# Fitting a helical minibinder to a DNA repair methyltransferase

A surface of alanines and serines gives a binder little to hold, and when arginines and a lysine stand around it, the binder must deal with charge as well as shape. That was the problem posed by this site on a gammaproteobacterial methylated-DNA--[protein]-cysteine S-methyltransferase.

Target sequence: MNITISQNNTGKPDSQIRFTTGACQLGWLLVATKPSGICAIALGDDPDNLTTGFQNKFPDAKYIDSAPEFEHIFATLRKFIDMPEQGLALTLDTGGTPFQQRVWQALREIPVGATASYSDIARRIGSPNSARAVASACAANPLAIAIPCHRVLSIDGKLSGYRWGLERKAALLRREEMQHKSETPRQ

Starting binder, 67 residues: QKLSSQELQSLVTEFLEKADQIESKLGEEGKEIIKKLVLIVLRIMFEYYDDPENKHFLNVIIEQYEQ

This is the structural model for those sequences.
């Protein structure tokens, strides 16, 4: 068990985080970046609440009022919400433990329009008895939509926890189902 | 000293991974004992952390674990 506990406010990790908010089809996005890539994507109804919540967690992060790199990121994310099958051409820095990273990678492999159970993901990562730990990793997902934890359901098919609200989870699933249907009858 | 949200979430995930591994090696009575101990730890953490994000994260996990 290798847990590296970073000291808060060492003056380096959080001070390199830049973030802002922007509107999208699901309300508002918060996006945060490090030099290594996008390290947070969150969804919410109120950009001031998103900003305050993120700043409380990362006191040294720098709010950016306007910058071209964020405009590009938001445009890319808005397009991705509409057309997730085209992929996401952005550099991501998820962080996380090796187990969390295995879970998040497996989530990215769930096709648009498909779903998986927590037990399915546990089996795919080679840890078939770890469904509850998988659920914990899903709840810890730092990157809304880019890591598609909205595609994971309980084994009975019920919508279960989504970090950014069950209504958004349902909306994402409906949009992905509709996109899948619109390609029928391609043959 | 309290852990950051990211550190807490990583620790809880690792804790559950270990608990799942131990549980898989036990009979039904042993599994119930591990389940109760895990829930006790999670509820203590829930009371210790005051911020809404950590409370929400822990509550979601507690609810899933009670199923």
């Amino acid at each position: 068990m290798n847990i590296t506990i970073s000291q808060n406010n060492t003056g380096k990790p959080d001070s390199q985080i830049r973030f802002t908010t922007g509107a999208c089809q699901l309300g508002w996005l918060l996006v945060a970046t490090k030099p290594s890539g996008i390290c947070a994507i969150a969804l919410g109804d109120d950009p001031d609440n998103l900003t305050t919540g993120f700043q409380n967690k990362f006191p040294d992060a720098k709010y950016i009022d306007s910058a071209p790199e964020f405009e590009h990121i938001f445009a890319t994310l808005r397009k991705f919400i509409d057309m997730p099958e085209q992929g996401l051409a952005l550099t991501l820095d998820t962080g996380g433990t090796p187990f969390q990273q295995r879970v998040w990678q497996a989530l990215r492999e769930i096709p648009v329009g498909a779903t998986a159970s927590y037990s399915d993901i546990a089996r795919r990562i080679g840890s078939p008895n770890s469904a509850r730990a998988v659920a914990s990793a899903c709840a810890a997902n730092p990157l809304a939509i880019a890591i598609p934890c909205h595609r994971v359901l309980s084994i009975d098919g019920k919508l279960s926890g989504y970090r950014w609200g069950l209504e958004r989870k349902a909306a994402l699933l409906r949009r992905e189902e509709m996109q899948h249907k619109s390609e029928t009858p391609r043959q | 000293q309290k852990l950051s949200s990211q550190e807490l979430q990583s620790l809880v995930t690792e804790f559950l991974e270990k608990a799942d591994q131990i549980e898989s090696k036990l009979g039904e009575e042993g599994k119930e004992i591990i389940k109760k101990l895990v829930l006790i730890v999670l509820r203590i953490m829930f009371e210790y952390y005051d911020d809404p994000e950590n409370k929400h994260f822990l509550n979601v996990i507690i609810e899933q674990y009670e199923q």

Every structure and binding outcome described here was predicted by computation rather than measured.

The binder met the target with its first and third helices. Helix 1 ran from the target's Lys57, past Ala140, Ser136 and Phe99, to Asn129. Helix 3 lay against the target's Arg132, Ser136 and Ala139, and made salt bridges to Lys57 and Arg163. Each new design was made from, and compared with, the best one so far, called the working design.

## E14D

The binder's Glu14, on helix 1, had no lasting contact with the target, and aspartate shortened it by a methylene. Predicted binding was preserved under E14D. Asp14 found no partner either, and although the binder's Asp20 gained a salt bridge to the target's Arg132, this brought no evident benefit. Keeping the same charge at an unengaged position probably changed little. The starting sequence remained the working design.

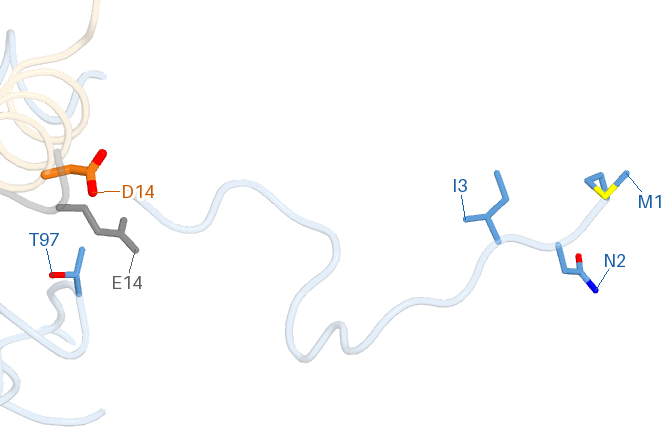
E14D, with the old side chain in gray, the new one in orange, and the target's Met1, Asn2, Ile3 and Thr97 in blue. Dashes in these pictures mark polar contacts in a single prediction; only those that persist from model to model count as bonds in the text.

## K18A+F57N

Lys18 on binder helix 1 did not engage the target, whereas Phe57 on helix 3 rested on the target's Ala139. Placed in the working design, K18A+F57N shifted predicted binding unfavorably and was dropped. The complex could not be modelled reliably, so there were no new contacts to read. A small polar amide seems a poor substitute for a ring covering an alanine methyl, but the effect of K18A was not separated out.

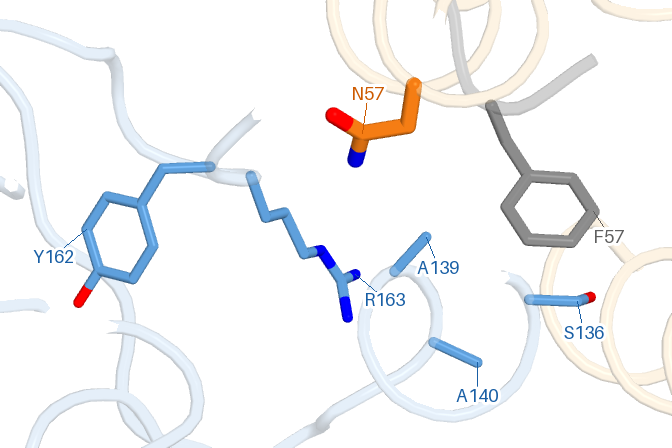
F57N beside the target's Ser136, Ala139, Ala140, Tyr162 and Arg163.

## Q9M

The binder's Gln9, on helix 1, lay against the target's Ala140. The Q9M variant's modelled grip was tighter than before, and it became the working design. Met9 kept the Ala140 contact and also reached the target's Arg163. Methionine is about as long as glutamine but nonpolar, which probably suited both the alanine methyl and the hydrocarbon stem of the arginine.

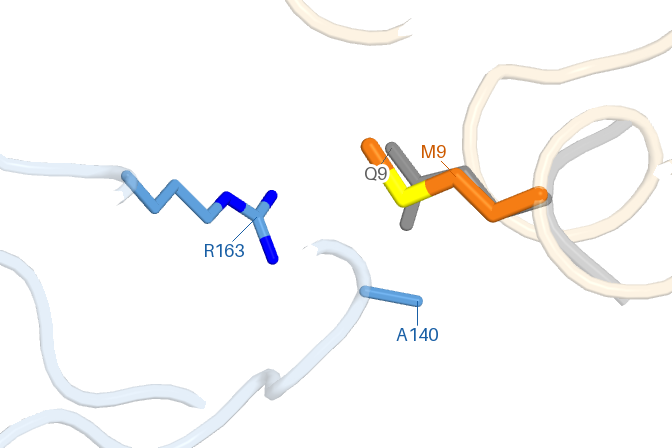
Q9M with the target's Ala140 and Arg163.

## Q6R

A turn earlier on the same helix, the binder's Gln6 only grazed the target's Ala140 and Arg163. Q6R had no appreciable effect on computed binding and was not kept. Arg6 settled on nothing in the target. Presumably little was lost with the glutamine, and the new charge could point into solvent.

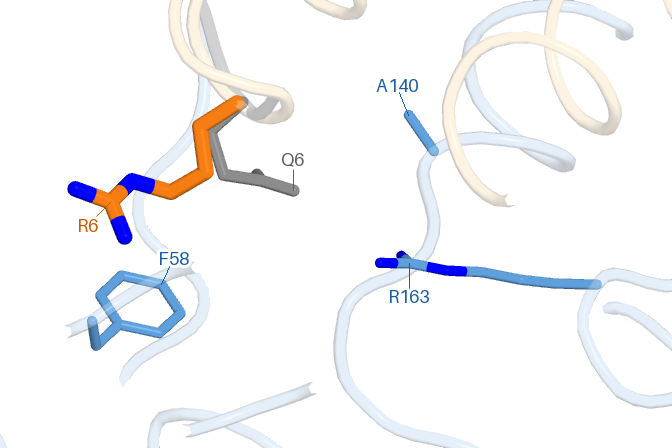
Q6R near the target's Phe58, Ala140 and Arg163.

## E53Y+F57R

Both replacements fell on binder helix 3, where Glu53 formed salt bridges with the target's Lys57 and Arg163, and Phe57 covered the target's Ala139. For E53Y+F57R, the predicted verdict was strongly unfavorable, and the pair was discarded. No trustworthy bound arrangement emerged. Removing an acid and adding a base beside positive target residues would plausibly turn attraction into repulsion, on top of losing the phenylalanine's packing, though neither replacement was tested alone.

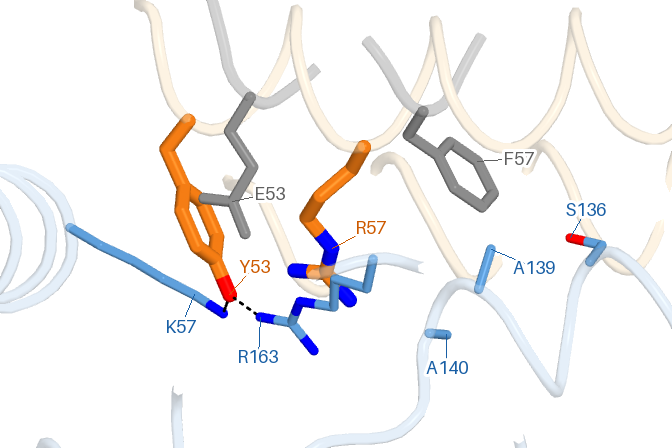
E53Y+F57R with the target's Lys57, Ser136, Ala139, Ala140 and Arg163.

## L16W

The binder's Leu16, midway along helix 1, sat on the target's Ala133. With L16W swapped in, the design was predicted to be a much weaker binder, so leucine stayed. The variant could not be placed on the target with any certainty. Packing against an alanine brings a side chain close to the opposing backbone, and there was probably no room for an indole.

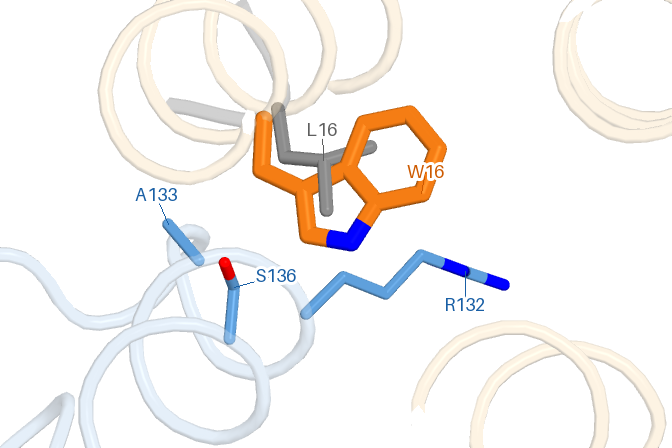
L16W beside the target's Arg132, Ala133 and Ser136.

## D20S+Y65Q

Asp20 on binder helix 1 touched the target's Ser130 and hydrogen-bonded to the backbone of Arg132 and Ala133. The binder's Tyr65, near the end of helix 3, leaned on that same arginine. Under D20S+Y65Q, predicted binding was essentially preserved, and the working design stayed as it was.

Ser20 bonded instead to the backbone of the target's Asn129, while Gln65 lay against Arg132 and bonded to its side chain and backbone. The binder's Phe57, Val60 and Ile61 gained packing on the target's Ala140, Tyr162 and Ala139, respectively. Against that, the binder's Ser10, Glu53 and Gln64 lost their respective polar links to the target's Gln100, Arg163 and Ser160. The gains and losses appear to have cancelled.

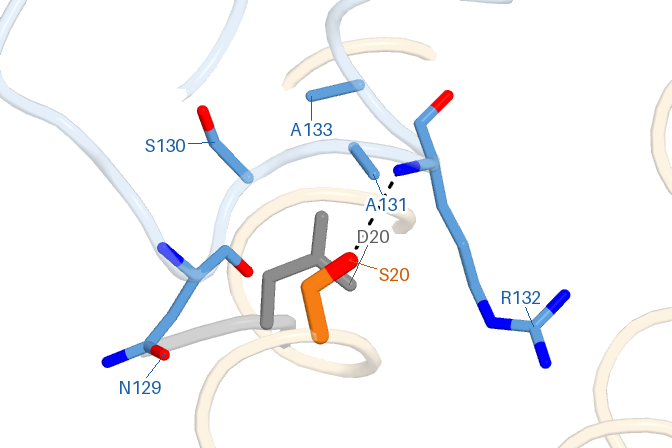
D20S with the target's Asn129, Ser130, Ala131, Arg132 and Ala133.

## V60Q

In the working design, Val60 on helix 3 made no consistent contact with the target. V60Q shifted modelled binding favorably and was carried forward. Gln60 lay against Gly161 in a target loop. Glycine leaves the main chain exposed, and the longer glutamine probably spanned a gap that valine could not reliably close.

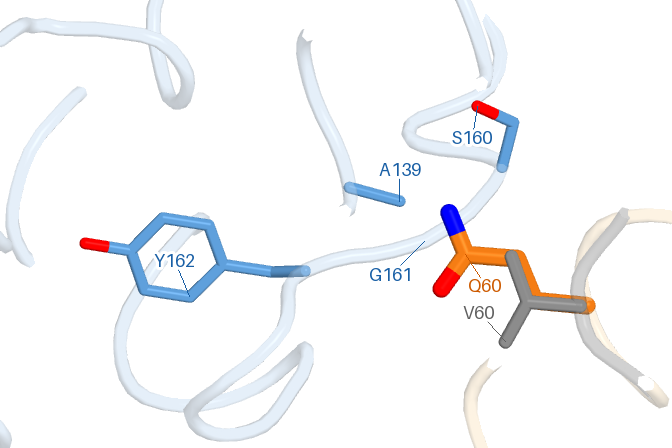
V60Q with the target's Ala139, Ser160, Gly161 and Tyr162.

## D20Y+E23W

The binder's Asp20 and Glu23, a turn apart on helix 1, now both formed salt bridges with the target's Arg132. Asp20 also touched the target's Ser130 and bonded to the Ala133 backbone. The D20Y+E23W variant's predicted grip was far looser than before, and it was set aside. There was no dependable complex to inspect. Bulky aromatic rings probably crowded the start of this target helix while depriving Arg132 of its acidic partners.

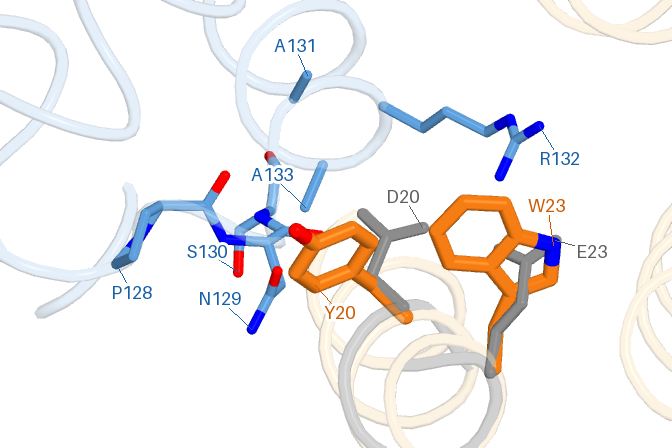
D20Y+E23W laid onto the earlier design's pose, with target residues Pro128 through Ala133.

## D20P+E23V

The same binder acids, paired with the target's Arg132 in the working design, were replaced by proline and valine. D20P+E23V greatly weakened computed binding, so both acids stayed. Again the binder's placement was unresolved. Bulk was a less likely cause here, but proline can disrupt a helix, and the negative charges were again gone. Since Ser20 had been tolerated in a design that retained Glu23, position 20 did not appear to need a charge in every setting.

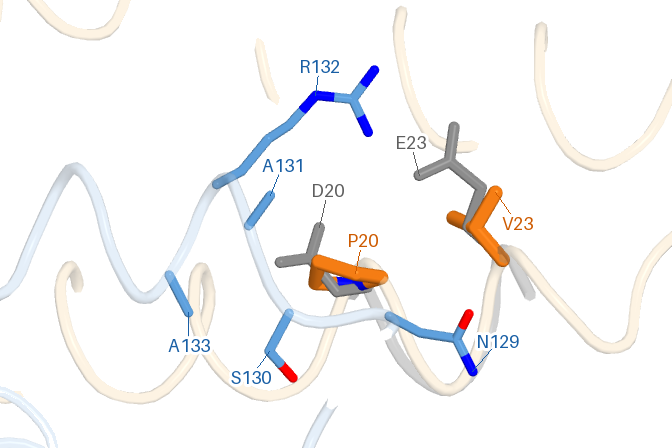
D20P+E23V superimposed on the earlier design's pose, with target residues Asn129 through Ala133.

## I61T

Ile61 on binder helix 3 rested against the target's Ser136. The computed verdict on I61T was unfavorable, and isoleucine was retained. Thr61 no longer held contact with the target, probably because it was too short. Hydrogen bonds appeared between the binder's Gln6 and the target's Ala140 backbone, and between the binder's Tyr65 backbone and the target's Arg132, but they evidently did not compensate.

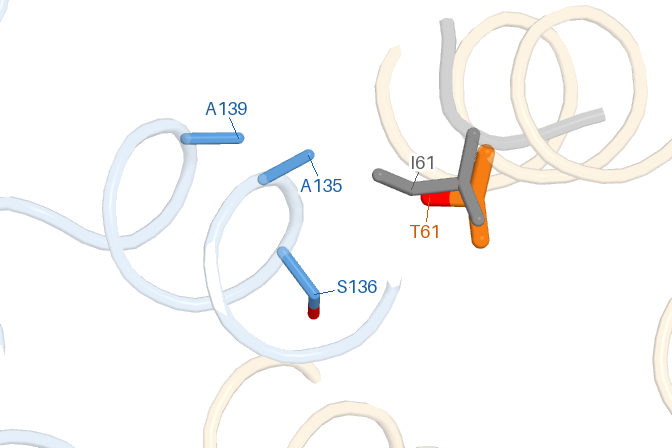
I61T with the target's Ala135, Ser136 and Ala139.

## S5A+Y65W

At the start of binder helix 1, Ser5 brushed the target's Lys57, while at the far end of the interface the binder's Tyr65 lay on the target's Arg132. With S5A+Y65W, the design ended up a weaker binder in the prediction and was not kept. Ala5 lost touch with the target, Trp65 still lay on Arg132, and the binder's Gln6 gained a hydrogen bond to the target's Ala140 backbone. These modest changes did not clearly explain the result or implicate either replacement.

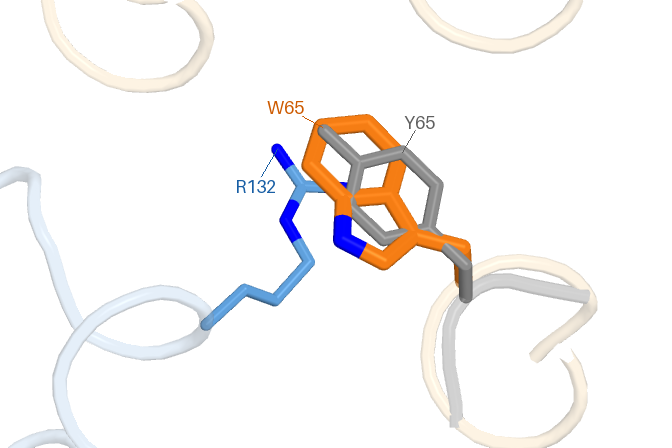
Y65W with the target's Arg132.

## H56W

The binder's His56, on helix 3, made only glancing contact with the target's Tyr162 and Arg163. H56W improved predicted binding and joined the working design. Trp56 spread across the target's Ala139, Gly161, Tyr162 and Arg163, and its binder neighbor Phe57 gained packing on the target's Ser136 and Ala140. The larger ring seems to have filled spare room between the target's helix and loop, room that tryptophan apparently lacked at binder position 16.

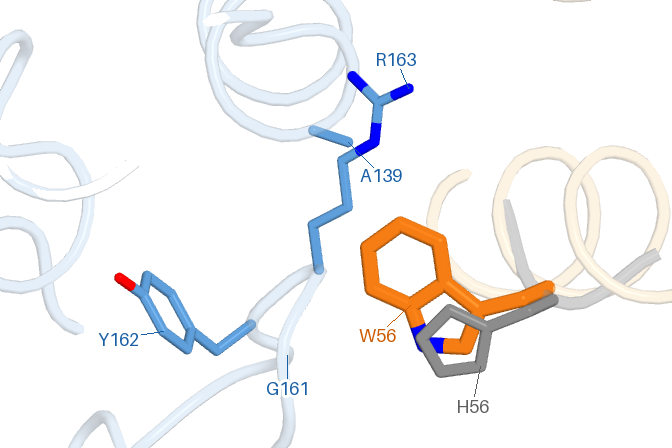
H56W with the target's Ala139, Gly161, Tyr162 and Arg163.

## M9R

The binder's Met9 lay against the target's Ala140 and Arg163. Introduced into the working design, M9R shifted modelled binding unfavorably, so methionine stayed. Arg9 still touched Ala140, but it brought a positive charge close to Arg163, which lost its salt bridge to the binder's Glu53. Repulsion was the likely cause, consistent with this position favoring methionine over both a polar and a basic side chain.

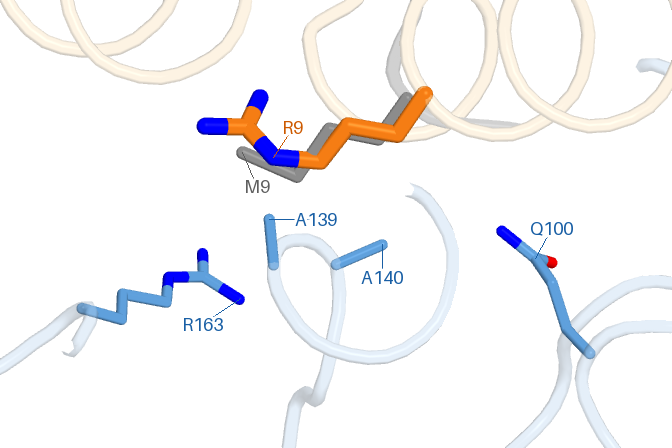
M9R with the target's Gln100, Ala139, Ala140 and Arg163.

## S5T+Q64L

The binder's Ser5 was just within reach of the target's Lys57, and Gln64 on binder helix 3 lay against the target's Tyr118 and Ala135. The S5T+Q64L variant was predicted to grip more tightly, and both replacements were kept. Thr5 hydrogen-bonded to Lys57, while Leu64 only skimmed the target's Arg132 and Ala135, and the binder's Phe57 lost its contact with the target's Ala140. Threonine's branching may have held the hydroxyl in place, and leucine may have steadied helix 3, but the gain could not be assigned to either.

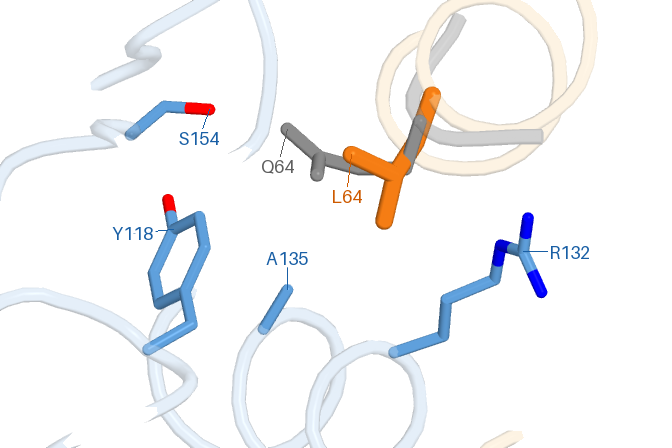
Q64L with the target's Tyr118, Arg132, Ala135 and Ser154.

## S5T+Q9M+H56W+V60Q+Q64L

The best design overall combined these five replacements. It was predicted to bind far better than the starting design, and its interface was modelled with confidence.

Final binder: QKLSTQELMSLVTEFLEKADQIESKLGEEGKEIIKKLVLIVLRIMFEYYDDPENKWFLNQIIELYEQ

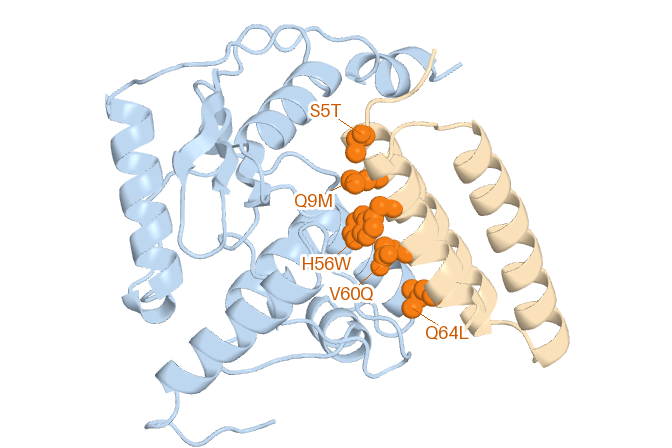
The whole final complex, with the target in pale blue, the binder in pale orange, and side chains that differ from the start as orange spheres.

## What the predictions favor at this site

At the center, the predictions favored nonpolar binder side chains sized to the available space: Met9 on the target's Ala140, Leu16 on Ala133, Phe57 on Ala139 and Ile61 on Ser136. Toward the target loop from Gly161 to Arg163, they favored more reach, with a large aromatic at binder position 56 and glutamine at 60, although the Gln60 contact did not persist in the final model.

Around this center, they favored keeping acids opposite the target's bases. The binder's Asp51 and Glu53 paired with the target's Lys57, Glu53 also with Arg163, and Glu23 with Arg132. Binder position 20 appeared to suit a small side chain able to hydrogen-bond to the target backbone. Hydroxyls on the binder's Thr5, Ser10 and Thr13 bonded to the target's Lys57, Gln100 and Ser136, respectively, though Thr5 was tested only alongside Leu64, and the other two were never varied.

The predictions argued against a positive charge at binder position 9, a bulky ring at 16 and a short polar residue at 61. Judging from paired replacements only, they also disfavored losing the ring at 57 or the acid at 53, combining Ala5 with Trp65, and exchanging the acids at both 20 and 23 for aromatic or nonpolar residues.